The surface covered by this 73-residue minibinder is a patchwork of helices and loops on the VirE protein from Bacteroidales. It offers a tyrosine ring, several positively charged lysines and arginines, and scattered hydrophobic side chains. The starting binder laid its first helix against one part of this surface and stretched its C-terminal tail across another.

Target sequence: MNILETPITVFDSVTSTNGRVSSLAKFLKDASSHQLIQQIRMTEDRAERTRLKSCLPCATISTICPDGRKADDAFEHTGLICIDIDGQDNPGFGSGAELKAEVCKVAEVAYCAISASGNGCFAIFLLTHPENHLGHFLALQRLFRSRLGIVIDGQCKDVKRLRFATLDSEPYINDNAEPFRIIDAKTIPKHNLTKTTAIMGQRTWNGSPEETLDKVARLTEEVVRRGIDLTDGYSNWIEIGMALANLGEAGREFFHAVSSVYPGYDRAKTDTKFTNLLRTTRKVTIATFFHQCEAHGVTLDRNY

Starting binder: MLNKEEFNEYLEYMDDLLMEKGGSLTSVKDGVVYVDMLITDKQLKEVQKKVKEKFGVVMPTVKTPVSIEFLPQ

Predicted complex (target, then binder):
């Protein structure tokens, strides 16, 4: 998953009220602030460091909000959360680099870099349920404390939290980071909690993941080439999406492809639906996709 | 009660409403509609009210577990 192409809102400084939409990659790779960041790192006086940091470009990693950042201003969530880890709050770790090394052990971390001050780090996660940003933040806060002994900055619960530009010559980037799927139960109504036993769907897999992906890709290609509509009703469409969700994020492109044969295909709705199915306890396996293809006369070539 | 075309329209309309609220229709089996647990009971009642207004009926509806992990208190 390539989070670096994600649109975010960039501001000229912490006092700017209006911003512009740019990409996460452009913000993280912008070298224009590197000299100022080096100056900040050499400065010991707290008041002067704060003044210098106020001159840095910054971004709202979690929101698109070019027209204003006030609590009541409209925004669109990016699907990302950025957590800040201050060295001051974590004295048992010797440096920002040591904090970064521990944080990068977390499979869900998609990006991690040394903060502008040099004493801490920040990490970016892809969320499964960005509509419950607070629930994800609280889970991260508790898990970091209980599992890593790391305190994260509580202000990152604010969906419009600003992230200063930084300098890190070796940022951690994980294009295969798993989306973060844990939500603090206190953000879920108690009534729903008595009904929520999370049951992880099990993959039933007779071959390597690579072999299964190749088989699905070949079948999908035939379905599209022949114009075969695998769905003959809304419930069938959901079942196909659920079967492909067993492939994780890799199933998304296949769900779009098979859905595109249907005359009513809606790209945005299909994308959102697949995201929802990824988080749902699955009642079908990938075998359901193979059965539906066979039922519509689509099988692999005899040469394979 | 509902013919095949009305049934598909019902499911799509209901799912659109659920998805607006951050939920999802997850399956239909034996005349029962399954929805994820992220929808509150209040939100589900709101969706069911709109469905009843449009189609005159509310099919049996059950919440299903999600693969999301909750960190307990």
């Amino acid at each position: 998953m390539n989070i670096l192409e994600t649109p975010i809102t960039v501001f000229d400084s912490v006092t700017s009220t209006n911003g512009r939409v740019s990409s996460l990659a452009k913000f993280l790779k912008d070298a224009s602030s590197h000299q100022l960041i080096q100056q900040i790192r050499m400065t010991e006086d707290r008041a002067e460091r704060t003044r210098l940091k106020s001159c840095l470009p910054c971004a709202t990693i979690s929101t698109i909000c070019p027209d204003g950042r006030k609590a009541d201003d409209a925004f669109e969530h990016t699907g990302l959360i950025c957590i800040d880890i201050d060295g001051q709050d974590n004295p048992g770790f010797g440096s920002g680099a040591e904090l970064k090394a521990e944080v990068c052990k977390v499979a869900e971390v998609a990006y991690c870099a040394i903060s502008a001050s040099g004493n801490g780090c920040f990490a970016i996660f892809l969320l499964t349920h960005p509509e419950n940003h607070l629930g994800h933040f609280l889970a991260l806060q508790r898990l970091f404390r209980s599992r890593l002994g790391i305190v994260i900055d509580g202000q990152c619960k604010d969906v419009k939290r600003l992230r200063f530009a930084t300098l890190d010559s070796e940022p951690y980037i994980n294009d295969n980071a798993e989306p973060f799927r844990i939500i603090d139960a206190k953000t879920i109504p108690k009534h729903n909690l008595t009904k929520t036993t999370a049951i992880m769907g099990q993959r039933t897999w007779n071959g390597s993941p690579e072999e299964t992906l190749d088989k699905v890709a070949r079948l999908t290609e035939e379905v599209v080439r022949r114009g075969i509509d695998l769905t003959d009703g809304y419930s069938n469409w959901i079942e196909i999406g659920m079967a492909l969700a067993n492939l994780g994020e890799a199933g998304r492109e296949f769900f779009h492809a098979v859905s595109s044969v249907y005359p009513g295909y809606d790209r945005a709705k299909t994308d959102t639906k697949f995201t929802n199915l990824l988080r749902t306890t699955r009642k079908v396996t990938i075998a359901t996709f193979f059965h539906q293809c066979e039922a519509h006369g689509v099988t692999l070539d005899r040469n394979y | 009660m509902l013919n095949k075309e009305e049934f598909n329209e019902y499911l799509e309309y209901m799912d659109d409403l659920l998805m607006e609220k951050g939920g999802s229709l997850t399956s239909v089996k034996d005349g029962v509609v399954y929805v994820d647990m992220l929808i509150t009971d209040k939100q589900l009642k709101e969706v069911q009210k709109k469905v009843k207004e449009k189609f005159g009926v509310v099919m049996p509806t059950v919440k299903t577990p999600v693969s999301i992990e909750f960190l307990p208190q």

All structures and binding effects described here were computed, and none has been tested by experiment. Each trial altered the working design, meaning the best one so far, and was judged against it.

## Trial 1: Position 68

Binder isoleucine 68, a tail residue resting against the target's His129 and Ile183, was changed to valine. The calculation was indifferent, so Ile68 stayed. Valine reached the same partners, suggesting that isoleucine's extra carbon added little in this pose.

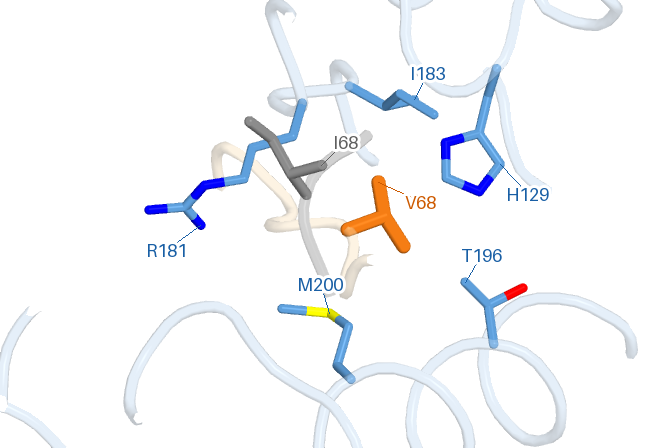
Isoleucine 68 (gray) to valine (orange), with target residues including His129 and Ile183 in blue. The close-ups each come from a single predicted structure, whose polar contacts are dashed; the discussion ignores those that don't recur across predictions.

## Trial 2: Position 71

Binder leucine 71 was changed to phenylalanine. This tail residue had lain against target Ala139, Arg142 and Leu143, with backbone hydrogen bonds to Ile183 and Ala185.

The calculation favored the change, and Phe71 entered the working design. The binder shifted, leaving the new ring without a consistent partner, and binder Glu69 lost its backbone bonds to target Arg181 and Ile183. These contacts do not explain the gain.

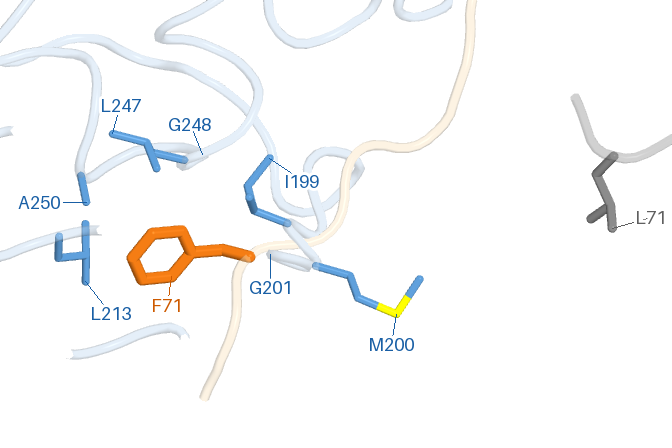
Leucine 71 to phenylalanine, with target Ile199, Met200, Leu213 and Leu247.

## Trial 3: Positions 15 and 38

This trial changed binder aspartate 15 to valine and leucine 38 to tyrosine. From the first helix, the aspartate had hydrogen-bonded to target Tyr234 and formed a salt bridge with Lys273. The leucine, in a loop, had touched target Arg279.

The pair was strongly disfavored, and the binder could not be placed reliably. Valine can make neither of aspartate's polar interactions, a plausible cause, although the tyrosine may have contributed.

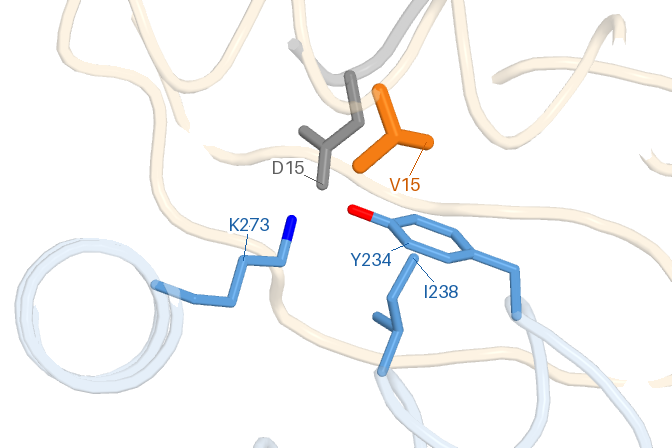
Aspartate 15 to valine, overlaid on the earlier pose beside target Tyr234, Ile238 and Lys273.

## Trial 4: Position 72

Binder proline 72, near the tail's end and lacking a regular target partner, was changed to glutamate. The result was essentially a tie, and proline was retained. Glutamate only grazed target Arg142, probably too loosely for the opposite charges to matter, while binder Gly23 lost its hydrogen bond to target Asn276.

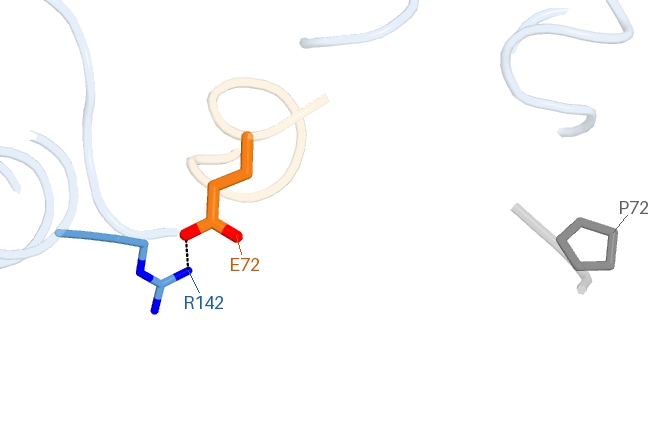
Proline 72 to glutamate, with target Arg142.

## Trial 5: Positions 11 and 19

In the binder's first helix, leucine 11 was changed to phenylalanine and methionine 19 to leucine. Leu11 had leaned on target Tyr234, and Met19 on target Thr272 and Lys273.

The calculation disfavored the combination. Phe11 still met the tyrosine, but Leu19 traded target Thr272 for Lys269. The binder moved, and its Asp36 lost a salt bridge to target Arg279. Either new shape may have altered how the helix sat.

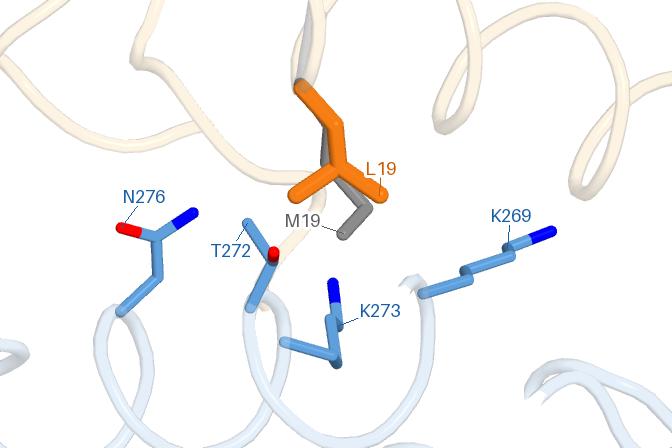
Methionine 19 to leucine, with target Lys269, Thr272 and Lys273.

## Trial 6: Positions 12 and 64

Binder glutamate 12 was changed to glutamine and threonine 64 to valine. The helical glutamate had touched target Tyr234 and formed a salt bridge with Lys269, while the threonine, on a strand, had brushed target Lys283.

This pair was favored, and both changes were carried forward. Gln12 kept the tyrosine contact without the salt bridge, and Val64 had no consistent partner. In the shifted pose, binder Met37 met target Lys105, Pro65 met target Ala107, and Val66 bonded backbone to backbone with target Lys105. Those gains may have outweighed the lost charge pair, though neither change can be credited alone.

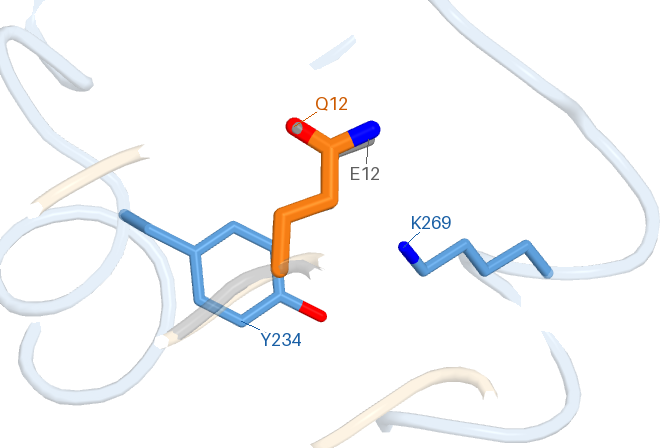
Glutamate 12 to glutamine, with target Tyr234 and Lys269.

## Trial 7: Positions 8 and 11

The binder's first helix received two changes, asparagine 8 to histidine and leucine 11 to phenylalanine. Asn8 had hydrogen-bonded to the backbone of target Tyr234, and Leu11 had sat against target Tyr234 and Ser235.

The calculation strongly disfavored this variant. Phe11 kept leucine's partners, but His8 rested on target Gly233 without the hydrogen bond. Despite a new salt bridge from binder Lys4 to target Asp232, the repositioned binder shed the contacts gained in trial 6. Larger rings may fit poorly along this helix face.

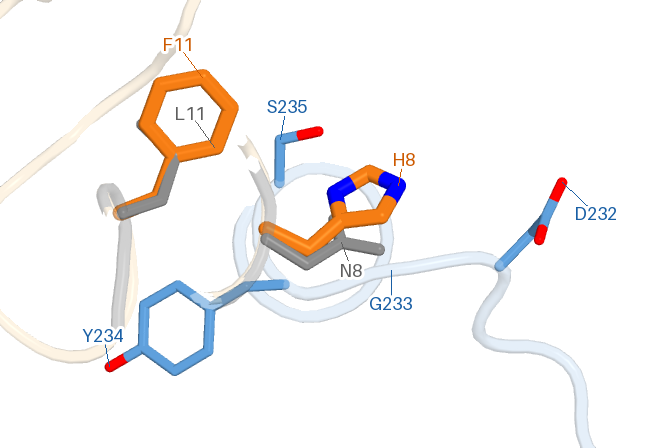
Asparagine 8 to histidine and leucine 11 to phenylalanine, with target Gly233, Tyr234 and Ser235.

## Trial 8: Positions 25 and 37

In the binder's loops, leucine 25 was changed to valine and methionine 37 to tryptophan. Leu25 had contacted target Ile238 and bonded through its backbone to target Lys273. Met37 had lain against target Lys105.

Together they were heavily disfavored. Val25 preserved leucine's interactions, whereas Trp37 only skimmed target Thr128, His129 and Glu131. The pose changed, breaking the backbone bonds from binder Val66 to target Lys105 and Ala107. Tryptophan's bulk is a reasonable suspect, but it was not tested separately.

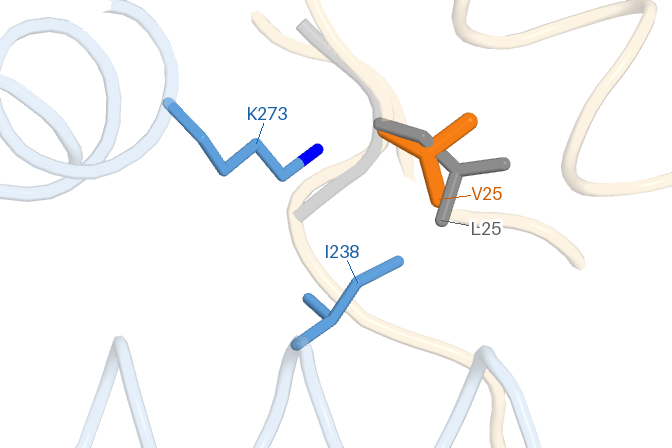
Leucine 25 to valine, with target Ile238 and Lys273.

## Trial 9: Position 15

Binder aspartate 15, the partner of target Tyr234 and Lys273, was changed to asparagine. This alone was strongly disfavored, and no dependable pose emerged. Asparagine has nearly the same size and can still hydrogen-bond, but it is neutral. The likely loss was therefore the negative charge facing the lysine, which valine had also removed in trial 3.

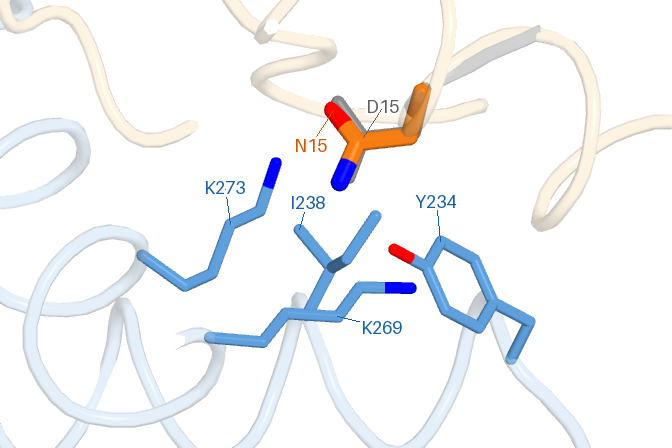
Aspartate 15 to asparagine, overlaid on the earlier pose with target Tyr234, Lys269 and Lys273.

## Trial 10: Position 70

Binder phenylalanine 70, in the tail against target Leu278 and Arg279, was changed to methionine. The calculation disfavored it. Met70 kept only the arginine contact, and binder Ile68 parted from target Arg147. A flat aromatic ring probably covers this patch better than a thin, flexible chain.

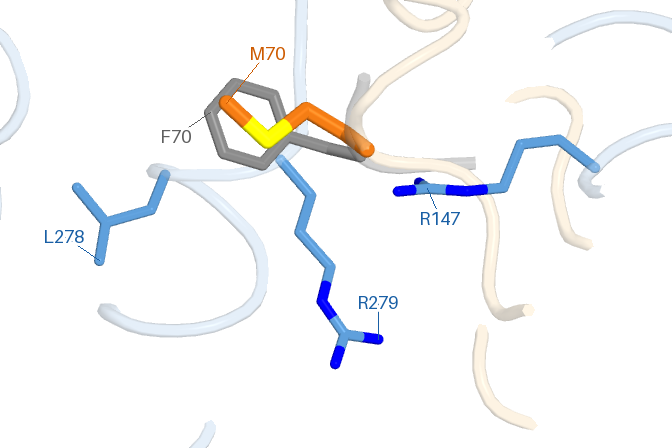
Phenylalanine 70 to methionine, with target Arg147, Leu278 and Arg279.

## Trial 11: Positions 25 and 36

Binder leucine 25 was changed to tyrosine and aspartate 36 to glycine. The leucine had engaged target Ile238 and Lys273, and the aspartate, on a strand, had paired with target Arg279.

The variant was disfavored by a wide margin, and its placement was uncertain. Tyrosine may have crowded the leucine's site, while glycine removed a charge and could have loosened the strand.

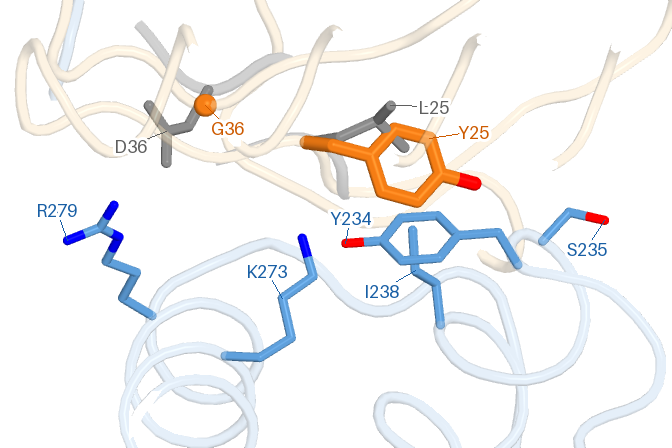
Leucine 25 to tyrosine and aspartate 36 to glycine, overlaid on the earlier pose with target Ile238, Lys273 and Arg279.

## Trial 12: Positions 66 and 73

In the binder's tail, valine 66 was changed to lysine and glutamine 73 to asparagine. Val66 had made backbone bonds to target Lys105 and Ala107 and touched Arg279. Gln73 had rested on target Arg147.

These changes were disfavored. Lys66 hardly reached target Arg279 and Thr281, and Asn73 only brushed target Lys186. The tail moved back toward target His129 and Ile183, perhaps because a positive charge was unwelcome between a lysine and an arginine.

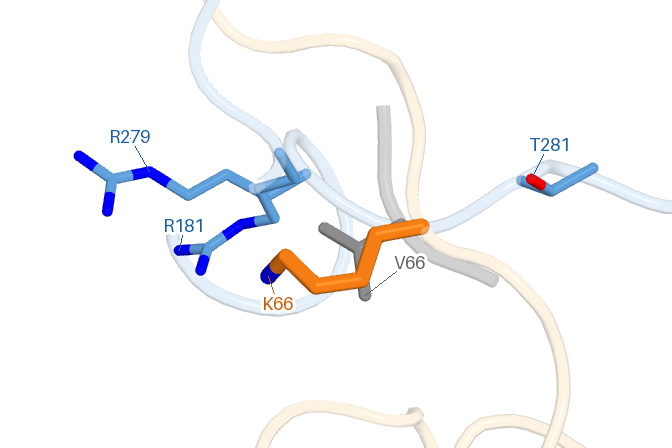
Valine 66 to lysine, with target Arg181, Arg279 and Thr281.

## Trial 13: Positions 11 and 73

Binder leucine 11 was changed to isoleucine and glutamine 73 to glutamate. The leucine had touched target Tyr234 and Ser235, and the glutamine target Arg147.

The calculation strongly disfavored the pair. Ile11 retained only the tyrosine, and Glu73 found no lasting partner. As the pose shifted, binder Asp36 lost its salt bridge to target Arg279. Isoleucine branches closer to the backbone and may suit this helix less well, though the two effects cannot be separated.

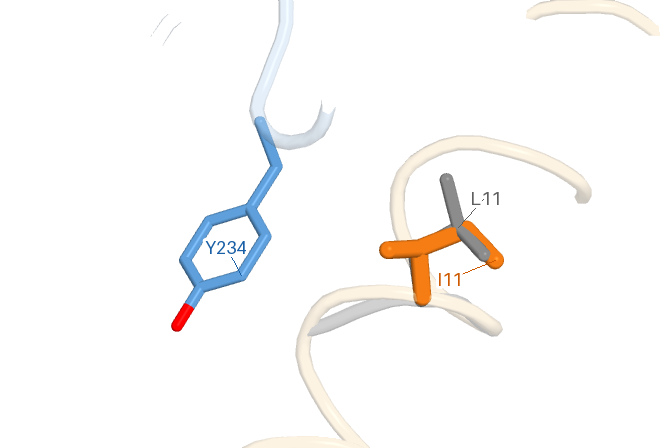
Leucine 11 to isoleucine, with target Tyr234.

## Trial 14: Positions 19 and 37

Binder methionine 19 was changed to tryptophan and methionine 37 to glutamine. The first had lain along target Thr272 and Lys273, the second along target Lys105.

This variant was strongly disfavored and yielded no trustworthy pose. Flexible, nonpolar methionine suits the hydrocarbon stem of a lysine, so either a bulky ring or a polar amide could have spoiled the fit.

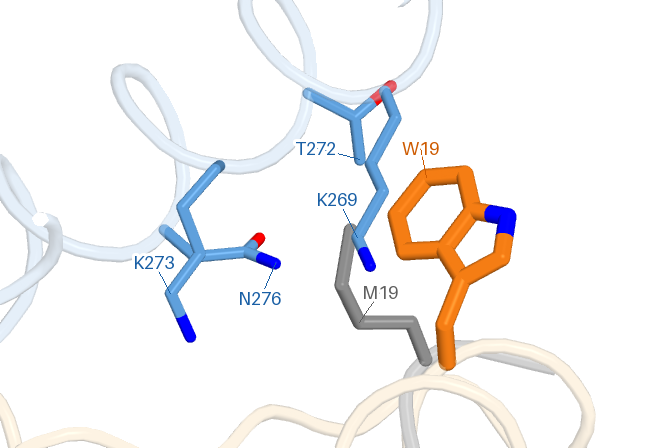
Methionine 19 to tryptophan, overlaid on the earlier pose with target Thr272, Lys273 and Asn276.

## Trial 15: Positions 26 and 70

Binder threonine 26 was changed to alanine and phenylalanine 70 to tyrosine. The threonine, on a strand, had touched target Thr280, and the ring had covered target Leu278 and Arg279.

The calculation strongly favored the pair, and both joined the working design. Each new residue kept its predecessor's partners. Elsewhere, target Ser235 lost contact with binder Val28 but gained packing from binder Phe7 and hydrogen bonds from Asn8. The smaller alanine may have let the helix settle while tyrosine preserved the aromatic contact, but their shares are unknown.

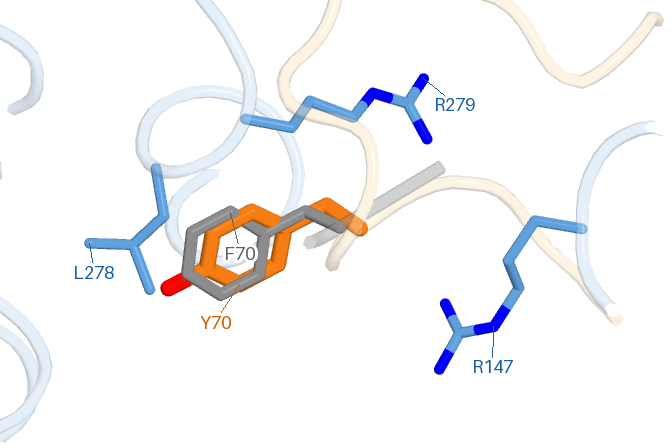
Phenylalanine 70 to tyrosine, with target Arg147, Leu278 and Arg279.

## What this target wants

The best design came from trial 15 and carried Gln12, Ala26, Val64, Tyr70 and Phe71. It was strongly favored over the start, with a confidently predicted interface.

Final binder: MLNKEEFNEYLQYMDDLLMEKGGSLASVKDGVVYVDMLITDKQLKEVQKKVKEKFGVVMPTVKVPVSIEYFPQ

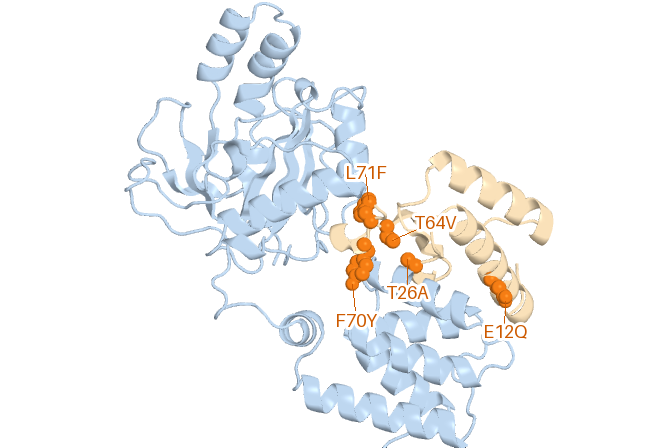
The final complex, with the target pale blue, the binder pale orange and side chains that differ from the start as orange spheres.

The predictions favored a binder helix facing target Tyr234, Ser235 and Lys273. The clearest preference was a negative charge at binder position 15. Around it, the best design kept hydrogen-bonding Asn8 and nonpolar Leu11, Met19 and Leu25, while position 12 did not need a charge. Binder Asp36 paired with target Arg279, and Met37 lay on target Lys105.

In the binder's tail, the predictions favored an aromatic ring at position 70. Val66 made backbone bonds to target Lys105 and Ala107, and hydrophobic Ile68 and Phe71 ended up against the patch formed by target Val106, Leu143, Phe144 and Leu148.

The calculations argued most directly against neutralizing binder Asp15 or replacing the ring at 70 with methionine. They also disfavored rings at binder positions 8, 11, 19, 25 and 37, isoleucine at 11, glycine at 36 and lysine at 66, though each of those warnings came from paired changes and is less certain.